The target was the bacterial Vegetative protein 12B.

Target sequence: MEKAILKSDLGLSPNNDGTVLRLSIPQPTEERRRELVKEVKKEAEEAKVAIRNIRRDANEELKKLEKSGEITEDDLRSYGEDVQAITDESIKRIDEIAKNKEAEIMEV

Starting binder sequence: MTKEEIREILREIARAVFDPLVRPIEQMPPNGGGDDEAQSEARREAARAQRRGLRELARRIRERRQ

Here is the predicted structure of the unmutated complex.
């Protein structure tokens, strides 16, 4: 495991005095905002990959149930379609959440 | 106890998986980056929720066979 995940935020220089902040958090430059947007897109892509892996694992478990006779082949097909629809909806929602966060970052 | 009940259980599993996965994105501060350890833990939490949910689904299917 990496040593501490982040020793400080990727971001802005803290005020060097540390005592008084009326922390007027500095507004990020446009270049910094673009870097943050890239990070949001990266996290969204990784979440979608996780959803797809989870879809695959669910289908494998349903197949085991079918092979053991616990569900029928028709049940496997039907539940598999449900898993697909649910995960497609989740992927769409991840894209929406990411776009909203990107807009939030750029709005500043 | 029908296909519709099982479909609803699948949706509940999906919620339990989805919420941890999106939390790090939603909670990312607009002036800072993400937290890699929080993101990795979110993925582990989602995987655990799925395993628990699929085990519970299988248990309920077996009970219906009685």
């Amino acid at each position: 495991m990496e040593k501490a995940i982040l020793k400080s935020d990727l971001g802005l220089s803290p005020n060097n005095d540390g005592t008084v902040l009326r922390l007027s958090i500095p507004q990020p430059t446009e270049e910094r905002r673009r870097e943050l947007v890239k990070e949001v897109k990266k996290e969204a892509e990784e979440a979608k990959v996780a959803i797809r892996n989870i879809r695959r694992d669910a289908n494998e478990e349903l197949k085991k149930l079918e092979k053991s006779g616990e569900i029928t082949e028709d049940d496997l097909r039907s539940y598999g379609e449900d898993v697909q629809a649910i995960t497609d909806e989740s992927i769409k929602r991840i894209d929406e959440i990411a776009k909203n966060k990107e807009a939030e970052i750029m709005e500043v | 106890m029908t296909k519709e009940e099982i479909r609803e259980i699948l949706r509940e599993i999906a919620r339990a998986v989805f919420d941890p996965l999106v939390r790090p994105i939603e909670q990312m501060p607009p002036n800072g980056g993400g937290d890699d350890e929080a993101q990795s833990e979110a993925r582990r939490e989602a995987a655990r929720a799925q395993r628990r949910g699929l085990r519970e689904l299988a248990r309920r299917i077996r009970e219906r066979r009685q």

All structures were predicted, and every binding outcome was computed from them rather than measured.

The first design, V17I in helix 1 of the binder, was predicted to be deleterious. Valine lay against the target's Ile54, and isoleucine did the same. The extra carbon found no new partner, suggesting that the smaller side chain already filled the site. The starting sequence remained the baseline.

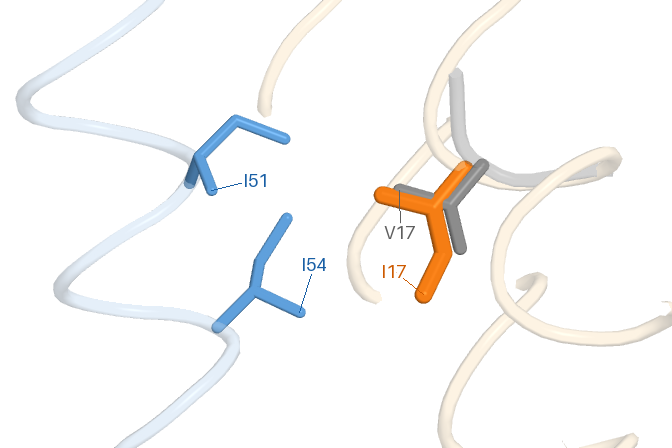
V17I beside target Ile51 and Ile54, with the old side chain in gray, the new one in orange and target residues in blue. Throughout, dashed lines are the polar contacts of just the one model drawn; the text goes by what most predictions agree on, which may be fewer bonds.

K3H, near the start of helix 1, came out ahead in the prediction. Lysine had only brushed the target's Asp75, Ser78 and Tyr79, whereas histidine hydrogen-bonded to Ser78 and rested against both Ser78 and Tyr79. A compact ring with polar nitrogens probably suited this hydroxyl and aromatic patch better than a long, flexible chain. Binder Pro30 also gained contact with target Ile105, and K3H entered the baseline.

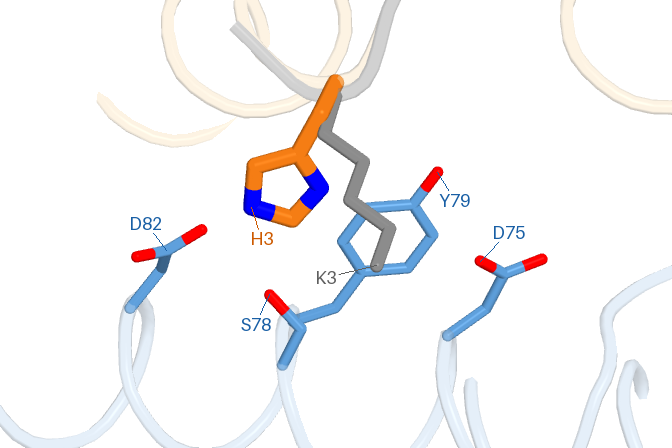
K3H with target Asp75, Ser78, Tyr79 and Asp82.

P24A, late in helix 1, was computed to be unfavorable. Proline had grazed target Glu43, and alanine made no lasting contact. Elsewhere, the binder's Phe18, Leu21 and Gly34 lost their links to target Ile97, Ala50 and Glu39, respectively, although its His3 and Met28 gained interactions. Proline's constrained backbone may have helped position the surrounding residues.

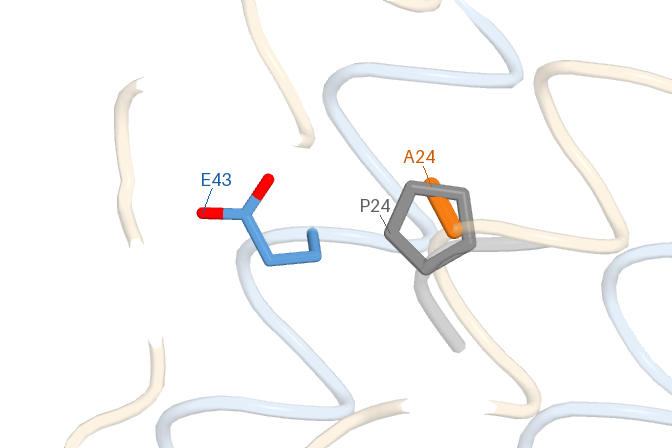
P24A near target Glu43.

The helix 1 replacement F18L was predicted to be neutral and was not kept. Phenylalanine spanned the target's Ser90, Arg93, Ile94 and Ile97, and leucine reached all but Ile97. Outlying interactions of binder Pro30 and Arg65 also lapsed. A sizeable hydrophobic group appeared sufficient here, even without an aromatic ring.

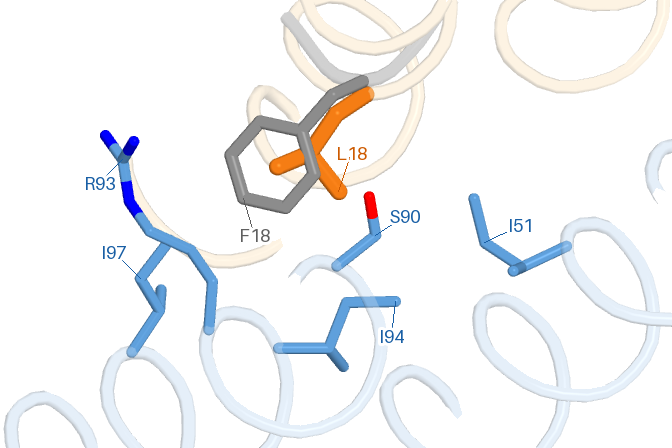
F18L among target Ile51, Ser90, Arg93, Ile94 and Ile97.

With G33R, in the loop between the binder's helices, the design came out behind in the prediction. Glycine had skimmed the target's Arg32, Leu36 and Glu39, while arginine found no stable partner despite the nearby acid. The backbone hydrogen bond linking binder Gly34 to target Glu39 disappeared, as did binder Pro30's contact with target Ile105. The loop may have relied on glycine's small size or conformational freedom.

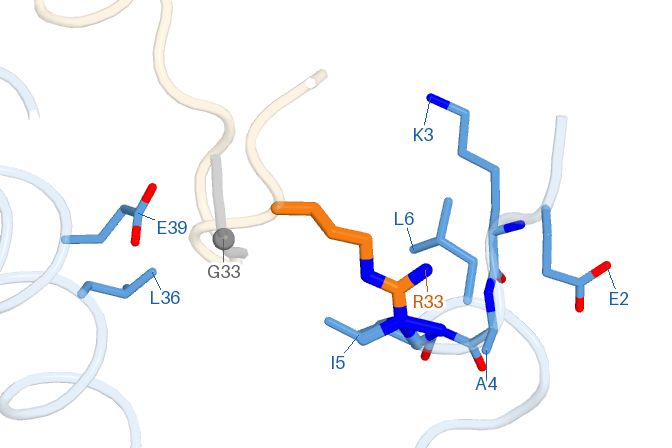
G33R with target Glu2 through Leu6, Leu36 and Glu39.

P24V was predicted to be deleterious. Valine, like proline, made only glancing contact with target Glu43, but binder Arg43 lost its salt bridge to that residue, and binder Pro30 and Arg65 also lost interactions. Since alanine and valine both fell short, Pro24 probably contributed through the local shape of the chain more than through direct contact.

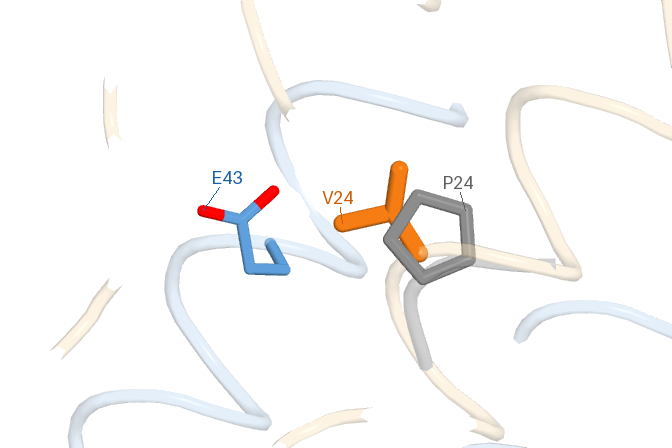
P24V alongside target Glu43.

In the loop, P30G was computed to make little difference. Proline's packing against target Glu104 and Ile105 vanished with the ring. The binder's Met28 and Pro29 picked up contacts with target Glu43 and Leu36, while its Glu26 and Arg43 gave up others. These shifts may have balanced out, and the baseline retained proline.

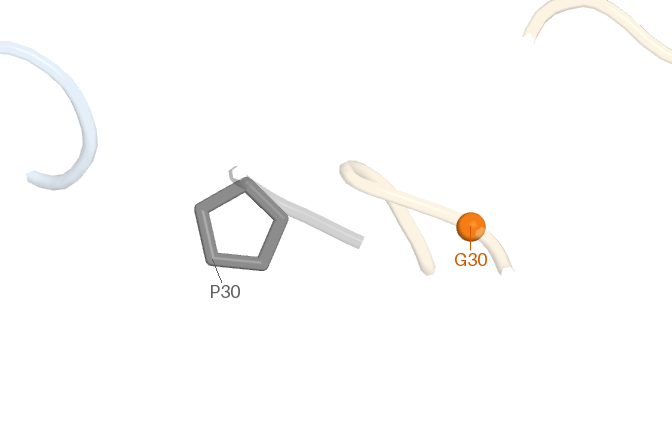
P30G with the old binder superimposed on the new pose and no target residue near enough to draw.

L10G, in helix 1, was computed to be strongly unfavorable. Leucine had nestled against target Val83, whereas glycine made only marginal contact with target Ile86. Packing by binder Glu26 and Pro30 was lost as well. Removing the side chain probably left a hydrophobic gap, and glycine's flexibility may also have destabilized the helix.

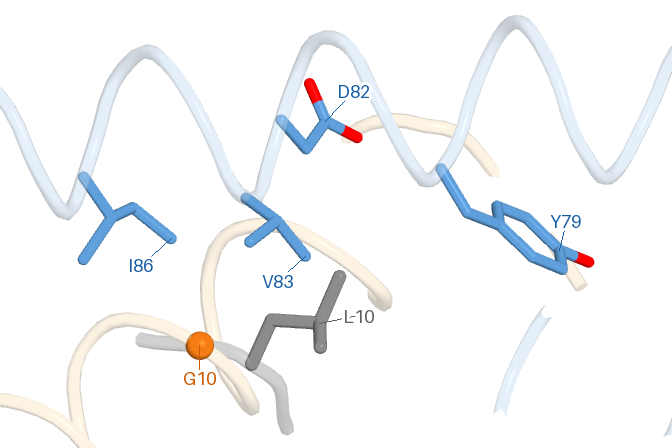
L10G facing target Tyr79, Asp82, Val83 and Ile86.

The double replacement I25N/P30Y came out far behind in the prediction. In the baseline, Ile25 of helix 1 sat against target Glu43, Ala44 and Ile97, and Pro30 of the loop against target Glu104 and Ile105. The new design could not be placed reliably on the target, so its contacts were unknown. A polar amide in place of hydrophobic isoleucine was a plausible cause, but the bulky tyrosine could also have contributed.

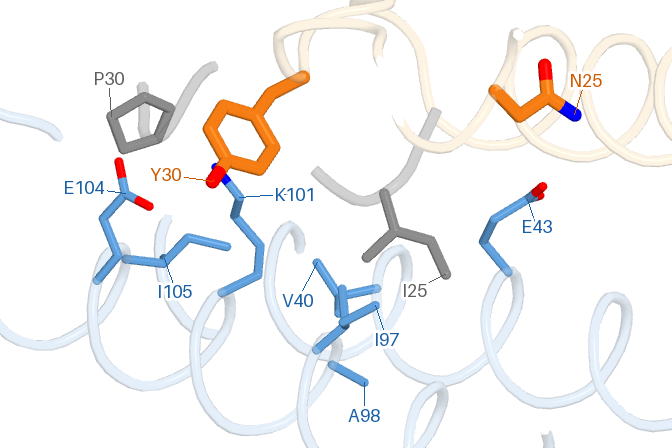
I25N/P30Y superimposed on the earlier design's pose, with target Val40, Glu43, Ile97, Ala98, Lys101, Glu104 and Ile105.

L21Y/E26A, both in helix 1, was predicted to be deleterious. Leucine had contacted target Ala50 and Ile51, while tyrosine lay over Glu46, Ala47 and Ala50. Alanine preserved the backbone hydrogen bond to target Lys101 but lacked glutamate's packing against Ile97. The binder's Leu10 and Ile13 gained contacts as its Phe18, Ile25 and Pro30 lost some. The larger ring may have shifted the helix, though neither replacement was tested alone.

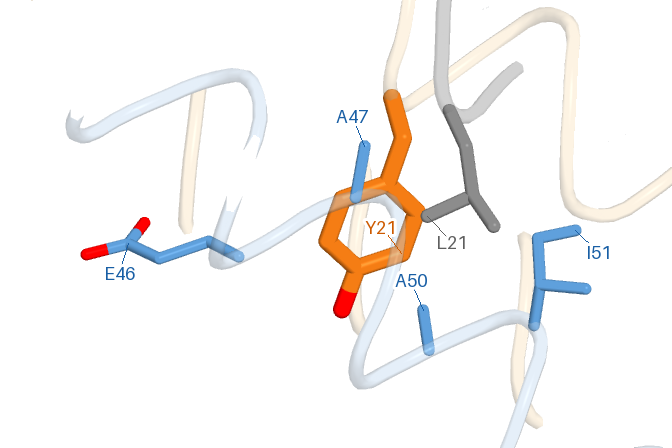
L21Y with target Glu46, Ala47, Ala50 and Ile51.

In helix 2, Q50N was predicted to be beneficial and joined K3H in the baseline. Glutamine had both touched target Ile54 and hydrogen-bonded to its backbone. Asparagine, one methylene shorter, kept only the packing, and binder Leu54 gained contact with target Asp57. The shorter amide may have let the helix settle more comfortably, outweighing the lost hydrogen bond.

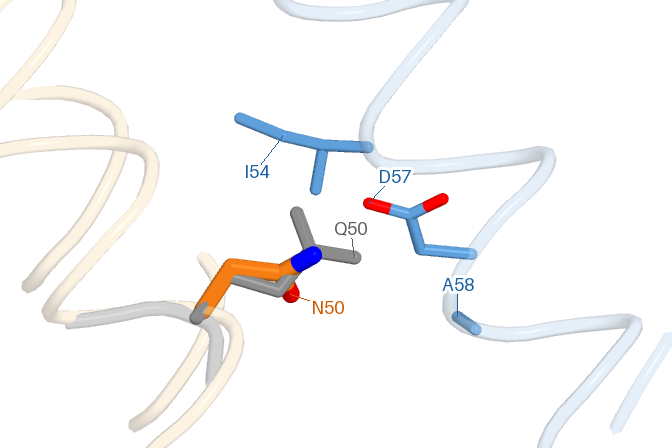
Q50N opposite target Ile54, Asp57 and Ala58.

V22L, in helix 1, was computed to be highly unfavorable. Valine contacted target Ile97, and leucine reached Ile94 as well. However, binder Phe18 and Ile25 both lost their hold on Ile97, and binder Pro30 parted from target Glu104. New hydrogen bonds from binder Asn31 and Gln39 did not compensate. The longer side chain seemed to crowd its neighbors out of a closely fitted hydrophobic cluster.

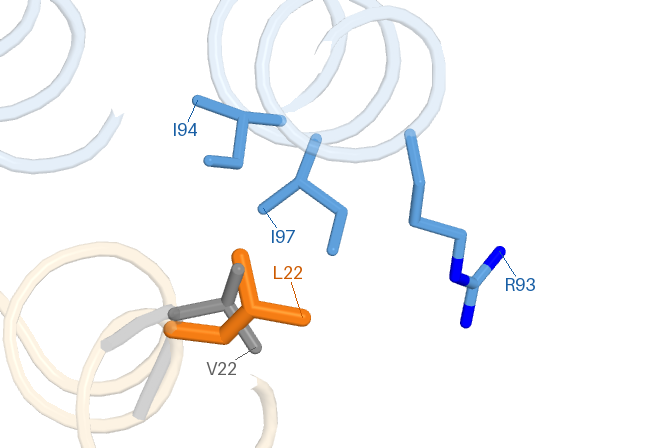
V22L against target Arg93, Ile94 and Ile97.

R62K, near the end of helix 2, came out level in the prediction and was set aside. Lysine still lay against target Glu70 but did not reproduce arginine's salt bridge. That bridge may have been worth little at the edge of the interface, where water competes for charged groups, particularly as the positive charge remained.

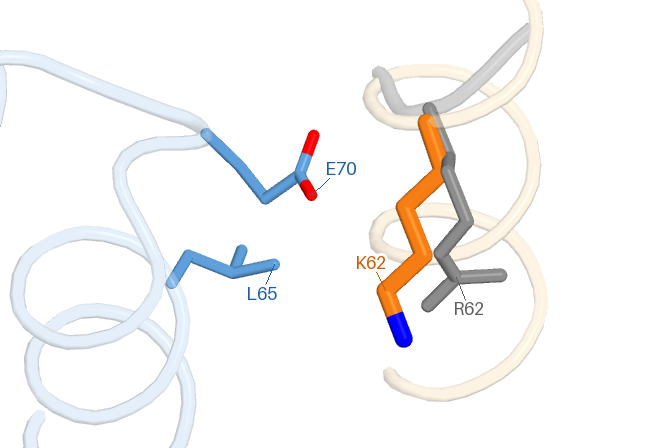
R62K near target Leu65 and Glu70.

F18L, now made on the baseline containing Q50N, was again predicted to be neutral. Leucine kept the contacts with target Ser90, Arg93 and Ile94 and gave up Ile97, while binder Ile25 gained contact with target Lys101. This supported the inference that either hydrophobic side chain could serve, and phenylalanine stayed.

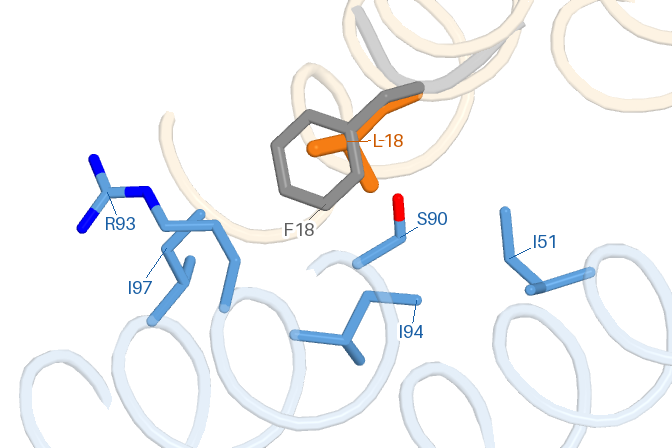
F18L with target Ile51, Ser90, Arg93, Ile94 and Ile97.

I6V/R65S, which altered both ends of the binder, was computed to be favorable, and both replacements entered the baseline. In helix 1, valine rested on target Tyr79 just as isoleucine had. In helix 2, arginine had contacted target Glu70 and hydrogen-bonded to the backbone of Gly69, whereas serine had no persistent partner. The contacts did not explain the gain, and neither replacement could be credited separately.

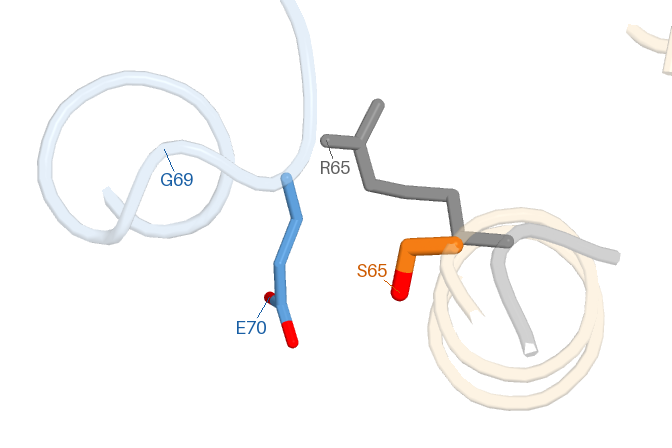
R65S beside target Gly69 and Glu70.

Repeated on this baseline, R62K was predicted to be neutral. The salt bridge to target Glu70 again disappeared, but lysine lay against both Leu65 and Glu70, and binder Ser65 formed a hydrogen bond to that glutamate. These exchanges apparently amounted to little, and arginine was retained.

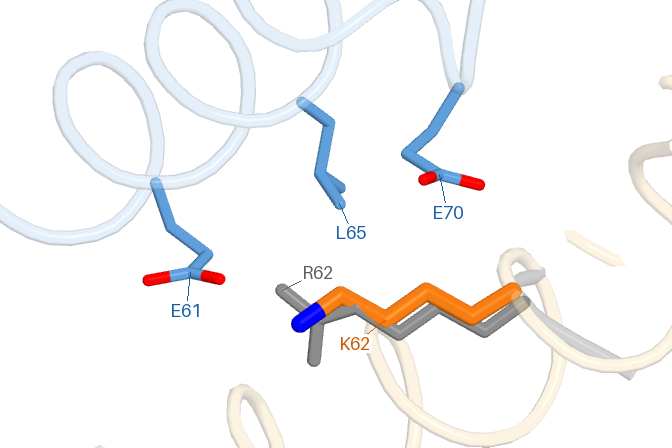
R62K with target Glu61, Leu65 and Glu70.

E4D/P30E came out about even in the prediction and was not adopted. Neither acid at position 4 of helix 1 engaged the target consistently. In the loop, glutamate lost proline's contacts with target Glu104 and Val108. Binder Ile25 traded target Ile97 for Lys101, and binder Gly34 lost its backbone hydrogen bond to target Glu39. As with P30G, the packing at position 30 appeared dispensable.

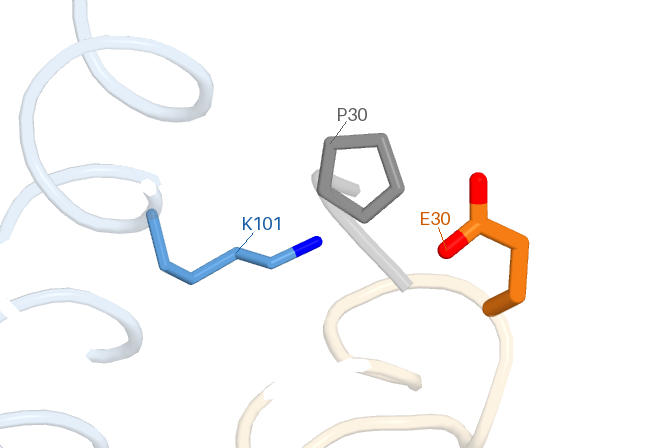
P30E and target Lys101, with the old binder superimposed on the new pose.

The best design overall carried K3H/I6V/Q50N/R65S. It came out far ahead of the starting binder in the prediction, with a confidently modelled interface.

Final binder sequence: MTHEEVREILREIARAVFDPLVRPIEQMPPNGGGDDEAQSEARREAARANRRGLRELARRIRERSQ

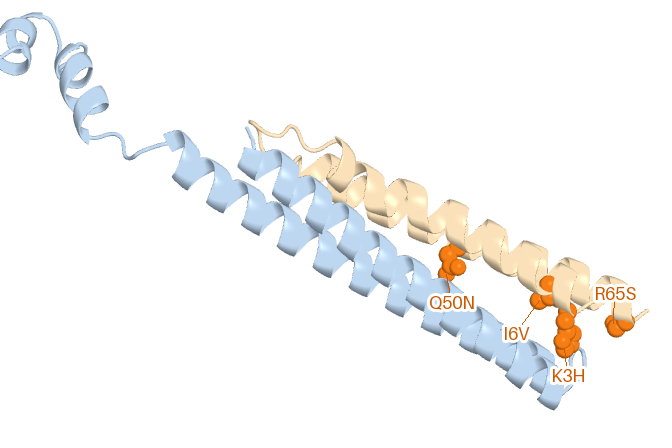
The whole final complex, with the target in pale blue, the binder in pale orange and side chains that differ from the start as orange spheres.

Taken together, the predictions favored a binder that laid closely sized hydrophobic side chains along the target's helices. Binder helix 1 carried much of this surface: Leu10 met target Val83, Val17 met Ile54, and Leu21 met Ala50 and Ile51, while the binder's Phe18, Val22 and Ile25 gathered around target Ile97. Position 18 accepted phenylalanine or leucine, but positions 17 and 22 preferred valine to the larger residues tried. Beyond this core, the predictions favored compact binder residues: histidine at position 3, which in the final model hydrogen-bonded to target Asp75 and Ser78, asparagine at 50, and Val6 with Ser65 as a pair. The binder's Arg7, Arg43 and Arg62 formed salt bridges to target acids, although lysine served equally well at 62, the only one of these varied.

The predictions argued against stripping the side chain from binder position 10, enlarging 17 or especially 22, and replacing Pro24 or Gly33, which seemed to shape the chain while scarcely meeting the target. I25N/P30Y and L21Y/E26A were disfavored as pairs. On this target, predicted binding appeared to depend more on side chains that fitted without disturbing their neighbors than on added bulk or extra hydrogen bonds.